Editing a minibinder against a DUF6960 family protein

A loop phenylalanine, with a tyrosine from another loop for company, marks this site on the DUF6960 family protein from Paenibacillaceae. Around it lie charged and polar side chains from strands, loops and a helix. The binder is a helical miniprotein of 63 residues. Every structure and outcome here is a prediction from a model, and none has been checked by experiment.

Target sequence: MAGTWGIYPWFEEDGEELIDERHRDEFRRLKPYGKIFRCVGERDEFIEVQYNDHSYLVKPQLFKKVPTPKFNFGDTIRLRKKPEVIGTISEINWHNQTEKEMYFIEVDGKKKSSRYFSEDLISMEGE

Starting binder sequence: SNSMIEDLVESRADIFEDFVKEEGMKEDEALDMVKDMLANRVPEPQKKEALKILREEIKKRRQ

A model of the two together, with the target as the first chain:
Amino acid sequence: MAGTWGIYPWFEEDGEELIDERHRDEFRRLKPYGKIFRCVGERDEFIEVQYNDHSYLVKPQLFKKVPTPKFNFGDTIRLRKKPEVIGTISEINWHNQTEKEMYFIEVDGKKKSSRYFSEDLISMEGE
Amino acid sequence: SNSMIEDLVESRADIFEDFVKEEGMKEDEALDMVKDMLANRVPEPQKKEALKILREEIKKRRQ
Repeated sequence: MAGTWGIYPWFEEDGEELIDERHRDEFRRLKPYGKIFRCVGERDEFIEVQYNDHSYLVKPQLFKKVPTPKFNFGDTIRLRKKPEVIGTISEINWHNQTEKEMYFIEVDGKKKSSRYFSEDLISMEGE
Repeated sequence: SNSMIEDLVESRADIFEDFVKEEGMKEDEALDMVKDMLANRVPEPQKKEALKILREEIKKRRQ
């Protein structure tokens, strides 16, 4: 489990007991549906999942593995069709129908409303 | 069974509004996501009807 990436498609009908009470309200406010988490470890009956710089303890039965995203939170990227536009990865979501990760980016501190797929972005990491 | 489908539809319509109003997601993208979230929780024979009810509920809320 540790080092894997996945979705956690939790809805209220699944039961709040699946989410550790210490971060339960924060997890609700996150709106976890579609978000891609990194599993960073296990603690007792829970796994620890990260979304950006926040962590949550959740029971593992809803965790569904996805391929490792090409880009990570905070990665600097440029747009393929507009290379002068440079941004950072702020959201990573899973699009079930196409089985692809989707990205939202920030440019000049503002989140853009468009979604991007990996082929729309060019990494600037390691430059 | 119909009341369960109606509960699920209401839940996904609420999520649709959160996506659009709180996260600024485009309506067609939000609709695609919540249709998938509903279909994954409904048995195959009922999926078509559930998705119809979801579309109707979202239309009702947008009036």

At the start, the binder's helix 1 lies against target Phe11, Glu13, Lys31, Tyr33 and Lys35. Met25, in the binder's connecting loop, rests on target Phe104, and helix 2 runs from target Arg115 past Asn96 to Phe11 and Asp14. Each round edits the current lead and is compared with it.

Round 1. M33R gives a poorer predicted binder. Binder Met33, in helix 2, only grazes target Gly34 and Asn93, yet with arginine there the model finds no reliable placement for the binder. Those light contacts do not explain the result, though a charged, strongly hydrated group may be costly where the two surfaces meet. The starting design remains the lead.

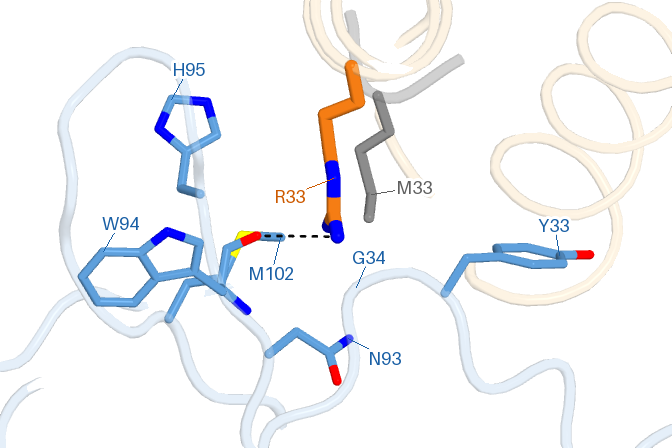
Binder edit M33R near target Tyr33, Gly34, Asn93 and Met102, with the old side chain gray, the new one orange and target residues blue. In every panel, a dashed line is a polar contact in that particular model; the text follows the consensus of the predictions, so the two can differ.

Round 2. With M25I and E29Q together, predicted binding is improved. In the binder's loop, Ile25 packs against target Phe104 as the methionine did. In helix 2, Glu29 had a salt bridge to target Arg115; the neutral Gln29 instead lies against Ser114 and Arg115 and hydrogen-bonds to the Arg115 backbone. Elsewhere, binder Asp32 settles against target Arg115, Met33 against Phe104 and Asp36 against His95, while binder Glu23 loses its salt bridge to target Lys35. Helix 2 seems to sit more snugly, but neither edit can be credited alone. Both are carried forward.

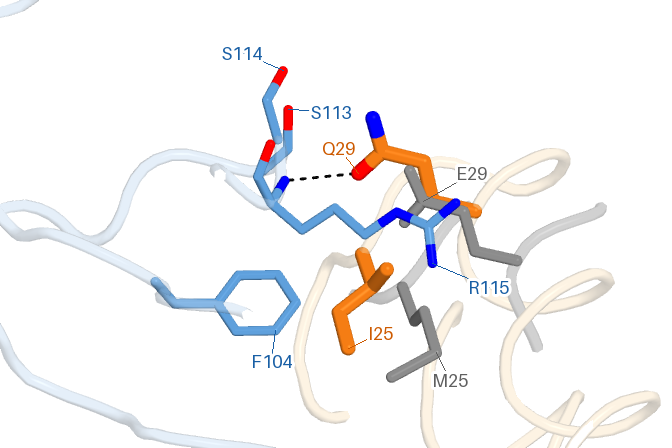
Binder edits M25I and E29Q with target Phe104, Ser113, Ser114 and Arg115.

Round 3. D32G is predicted to be strongly deleterious. Binder Asp32, in helix 2, hydrogen-bonds to target His95 and both packs and forms a salt bridge with Arg115. Glycine has no side chain to do any of this, and the variant has no dependable docked position. Losing the carboxylate is a likely cause, perhaps compounded by glycine's tendency to loosen a helix. The lead keeps Asp32.

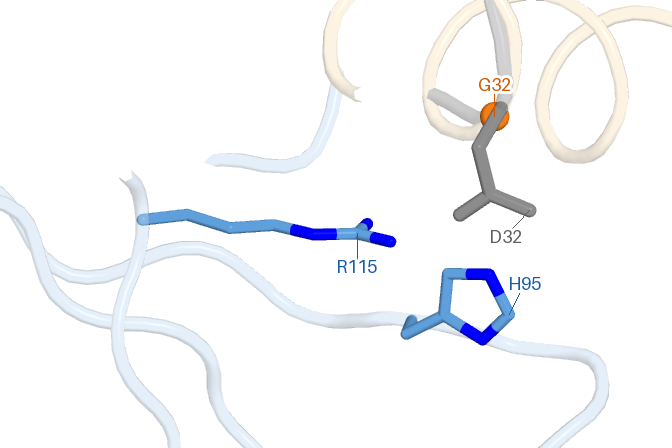
Binder edit D32G, laid onto the earlier design's pose, with target His95 and Arg115.

Round 4. R12F is predicted to strengthen binding greatly. Binder Arg12, in helix 1, lay on target Phe11 and formed a salt bridge with Glu13. Phe12 gives up that charge pair and packs against both Phe11 and Tyr33. Binder Leu8 now reaches target Phe11, Met33 reaches Asn93, and Asn40 hydrogen-bonds to Asn96; binder Met37 leaves target Phe11, and Arg41 loses its salt bridge to Glu13. The inference is that a nonpolar ring against this aromatic patch is worth more than the charge pairs, which water can compete for. This variant becomes the current lead.

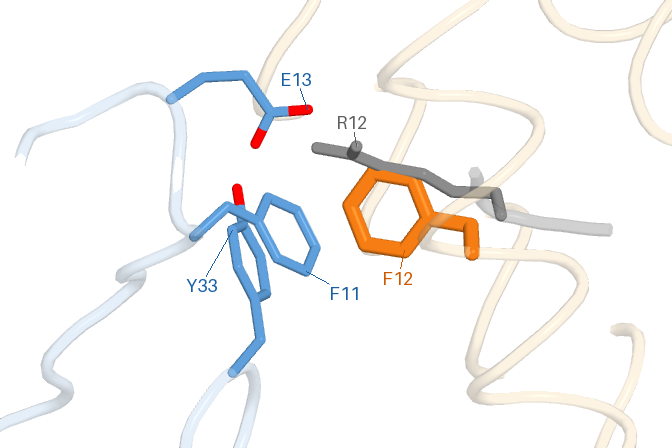
Binder edit R12F with target Phe11, Glu13 and Tyr33.

Round 5. M4E is predicted to be neutral. Binder position 4, early in helix 1, makes no lasting contact with the target as either methionine or glutamate, which probably explains why so large a change in chemistry matters so little. The edit is not kept.

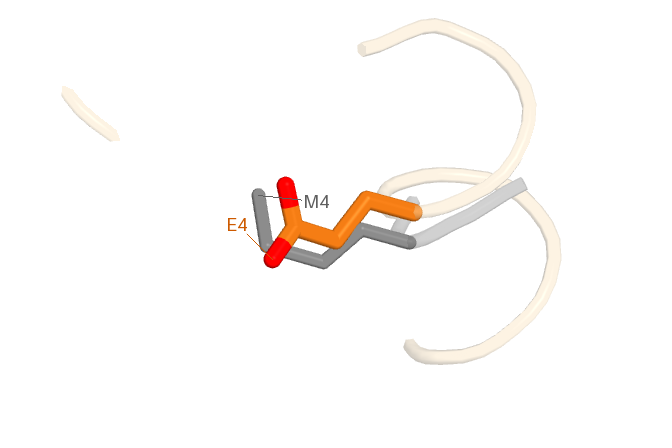
Binder edit M4E, with no target residue close enough to be drawn.

Round 6. D32N makes a much poorer predicted binder. Asparagine is about the size of binder Asp32 and could in principle still hydrogen-bond to target His95, but it has no charge to pair with Arg115. The model cannot settle on a bound arrangement. Since asparagine keeps the shape, the result suggests that the negative charge is part of what this position needs. The lead is unchanged.

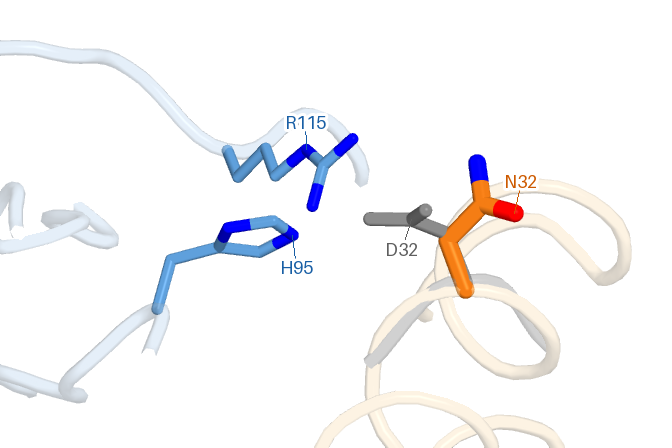
Binder edit D32N, laid onto the earlier design's pose, with target His95 and Arg115.

Round 7. M33Q is far inferior by the score. In the current lead, binder Met33 packs against target Asn93, Met102 and Phe104, whereas Gln33 keeps only Met102. In helix 1, binder Leu8 also slips off target Phe11, and Asp18 no longer packs against Lys31. Glutamine is about as long as methionine but ends in a polar amide. Taken with the arginine of round 1, this suggests that the spot favors a nonpolar side chain. Met33 stays.

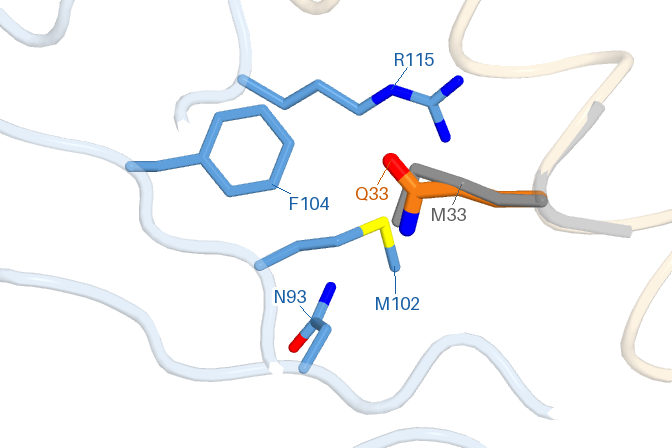
Binder edit M33Q with target Asn93, Met102, Phe104 and Arg115.

Round 8. The pair F12A and D36V is predicted to weaken binding severely. Alanine removes the binder ring that covers target Phe11 and Tyr33. Binder Asp36, in helix 2, packs against target His95 and Asn96 and hydrogen-bonds to the Asn96 side chain and to the backbone of Asn96 and Gln97; a valine side chain can form no such bonds. No credible complex emerges. Either loss could be responsible, and the round cannot separate them. Both edits are dropped.

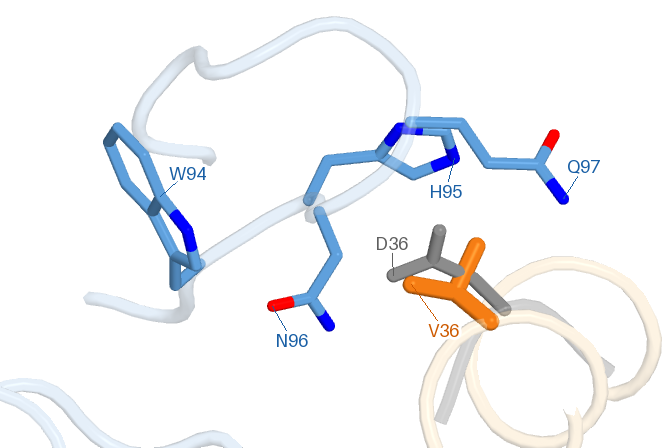
Binder edit D36V, laid onto the earlier design's pose, with target Trp94, His95, Asn96 and Gln97.

Round 9. With I25N, predicted binding is sharply reduced. Ile25, in the binder's loop, rests on the ring of target Phe104, and with asparagine in its place the docking becomes uncertain. Methionine and isoleucine both make this contact, so the likely requirement is a hydrophobic side chain, which a small amide does not supply. The lead retains Ile25.

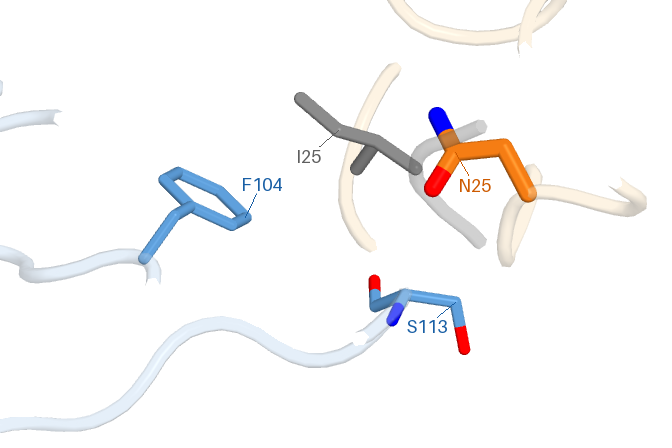
Binder edit I25N, laid onto the earlier design's pose, with target Phe104 and Ser113.

Round 10. E23W is predicted to be highly deleterious. Binder Glu23, at the end of helix 1, forms a salt bridge with target Lys111 while sitting close to the like-charged Glu91. Trp23 removes that repulsion and packs against target Lys35 and Glu91, but the salt bridge is gone. A bulky ring appears to be a poor exchange for a carboxylate among these charged side chains. The edit is set aside.

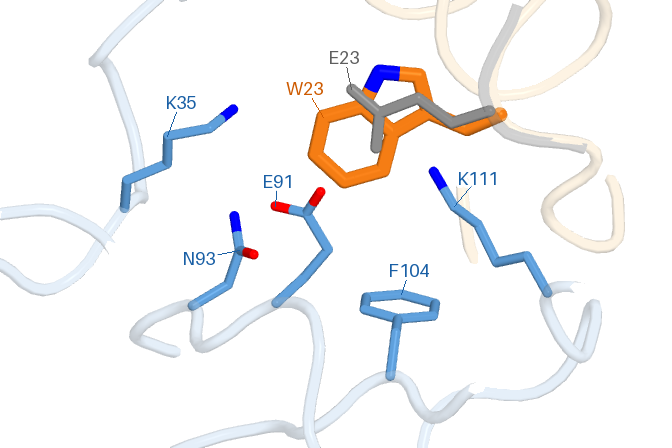
Binder edit E23W with target Lys35, Glu91 and Lys111 among the residues drawn.

Round 11. F12Q combined with D18Q is inferior by the score. Both lie in the binder's helix 1. Gln12 still touches target Phe11 but no longer Tyr33, and Gln18 still packs against target Lys31 but lacks the aspartate's salt bridge. Binder Asn40 also loses its hydrogen bond to target Asn96. Thinner aromatic packing would agree with round 4, although the lost charge may contribute too. Neither edit is carried forward.

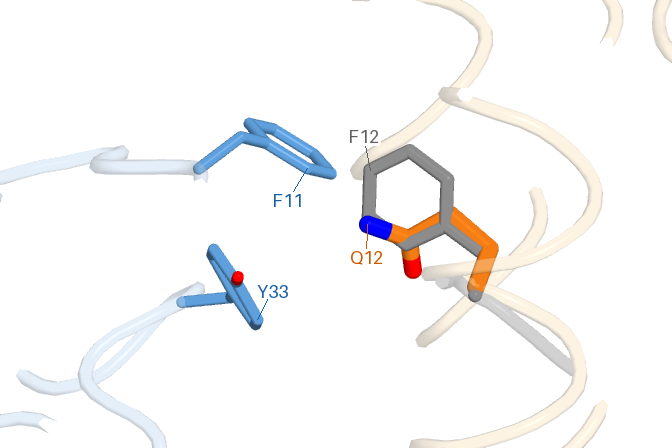
Binder edit F12Q with target Phe11 and Tyr33.

Round 12. D32P is predicted to weaken binding greatly. Proline cannot reproduce the hydrogen bond from binder Asp32 to target His95 or the salt bridge to Arg115, and the model offers no trustworthy complex. Proline also lacks the backbone NH that a helix relies on, so distortion of helix 2 may add to the loss of the carboxylate. The current lead stands.

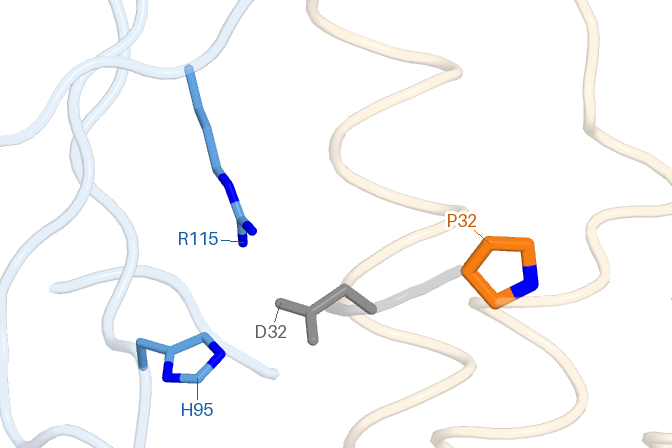
Binder edit D32P, laid onto the earlier design's pose, with target His95 and Arg115.

Round 13. D32E yields a far poorer predicted binder. Glutamate keeps the charge of binder Asp32 and adds just one methylene, yet the binder again has no well-defined position on the target. Charge alone is therefore unlikely to be enough. The reading that fits glycine, asparagine, proline and glutamate alike is that target His95 and Arg115 need a carboxylate held at aspartate's short reach. Asp32 is retained.

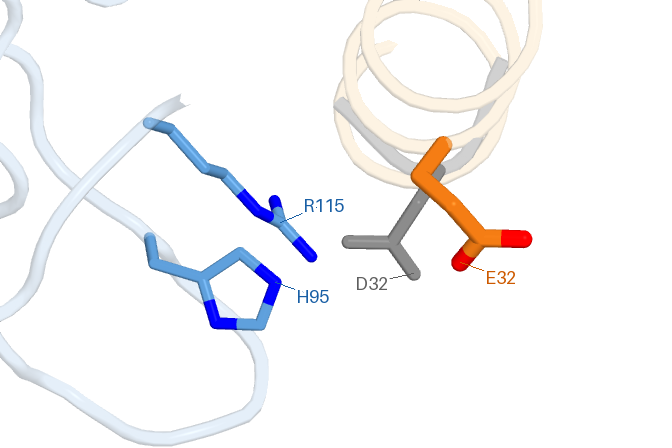
Binder edit D32E with target His95 and Arg115.

Round 14. I15L is predicted to be beneficial. Binder Ile15, in helix 1, packed against target Phe11, whereas Leu15 only brushes Lys31 and Tyr33. Binder Glu23 regains its salt bridge to target Lys35, and Arg41 gains a hydrogen bond to Tyr33. Against this, binder Leu8 leaves target Phe11, and Asp18 loses its salt bridge to Lys31. The leucine's own contacts do not account for the gain; it may come from a small shift in how the helix sits, or from leucine's greater preference for helices. The variant takes over as the current lead.

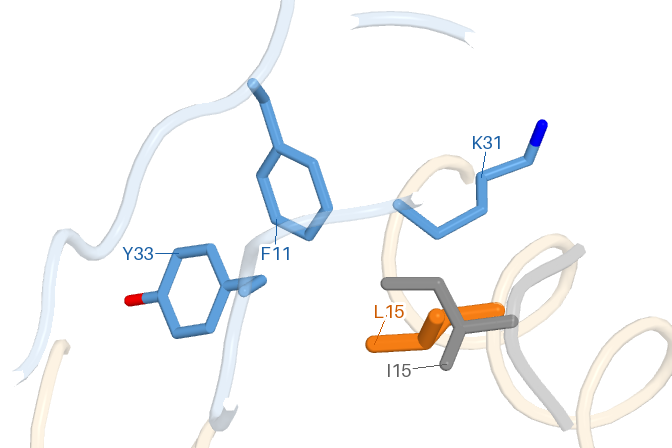
Binder edit I15L with target Phe11, Lys31 and Tyr33.

Round 15. With R41S, predicted binding is greatly reduced. Binder Arg41, in helix 2, hydrogen-bonds to the backbone of target Pro9, forms a salt bridge with Asp14, and both packs against and hydrogen-bonds to Tyr33. The serine variant cannot be placed with any confidence. Short and uncharged, serine presumably cannot span partners that arginine's long chain and guanidinium group reach together. Arg41 stays.

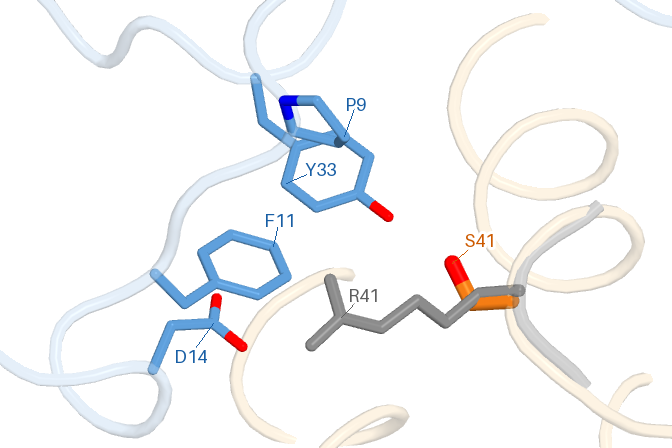
Binder edit R41S, laid onto the earlier design's pose, with target Pro9, Phe11, Asp14 and Tyr33.

Round 16. E23Y is much inferior by the score. Binder Glu23 now forms salt bridges with target Lys35 and Lys111, and Tyr23 replaces these with packing against Glu91. Binder Lys26 loses its packing and backbone hydrogen bond with target Ser113, and Asn40 its hydrogen bond to Asn96. Binder Leu15 and Asp18 gain contact with target Lys31, the latter as a salt bridge, without making up the difference. As with tryptophan, pairing with lysine seems to matter more than escaping the repulsion from Glu91. The edit is not adopted.

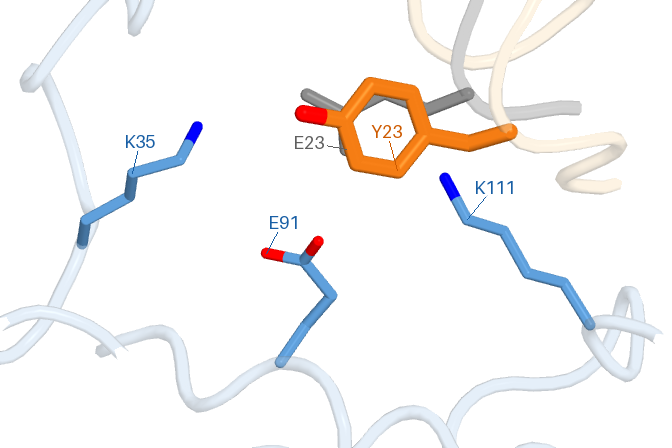
Binder edit E23Y with target Lys35, Glu91 and Lys111.

The best design overall is the lead from round 14, carrying R12F, I15L, M25I and E29Q. It is a far better predicted binder than the starting design, and its interface is modelled with confidence.

Final binder sequence: SNSMIEDLVESFADLFEDFVKEEGIKEDQALDMVKDMLANRVPEPQKKEALKILREEIKKRRQ

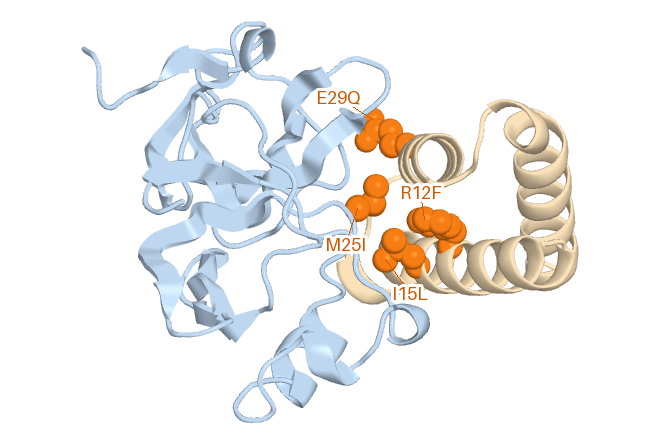
The whole final complex, with the target pale blue, the binder pale orange and the side chains that differ from the start as orange spheres.

The predictions favor hydrophobic side chains at two patches on this target. Target Phe11 and Tyr33 are best served by an aromatic ring at binder position 12, with leucine preferred to isoleucine nearby at 15 for reasons that remain unclear. Target Phe104 takes a nonpolar residue at binder position 25 and, with Asn93 and Met102, a methionine at 33.

Around these patches, the predictions favor precisely placed charges: aspartate at binder position 32 for target His95 and Arg115, glutamate at 23 for Lys35 and Lys111, and arginine at 41 for Asp14, Tyr33 and the Pro9 backbone. Binder Gln29 and Asp36 add hydrogen bonds to the target backbone, though neither was edited alone. The changes to avoid are polar or charged residues at binder positions 25 and 33, loss of the ring at 12, aromatic residues at 23, a short side chain at 41, and replacement of Asp32, even by asparagine or glutamate.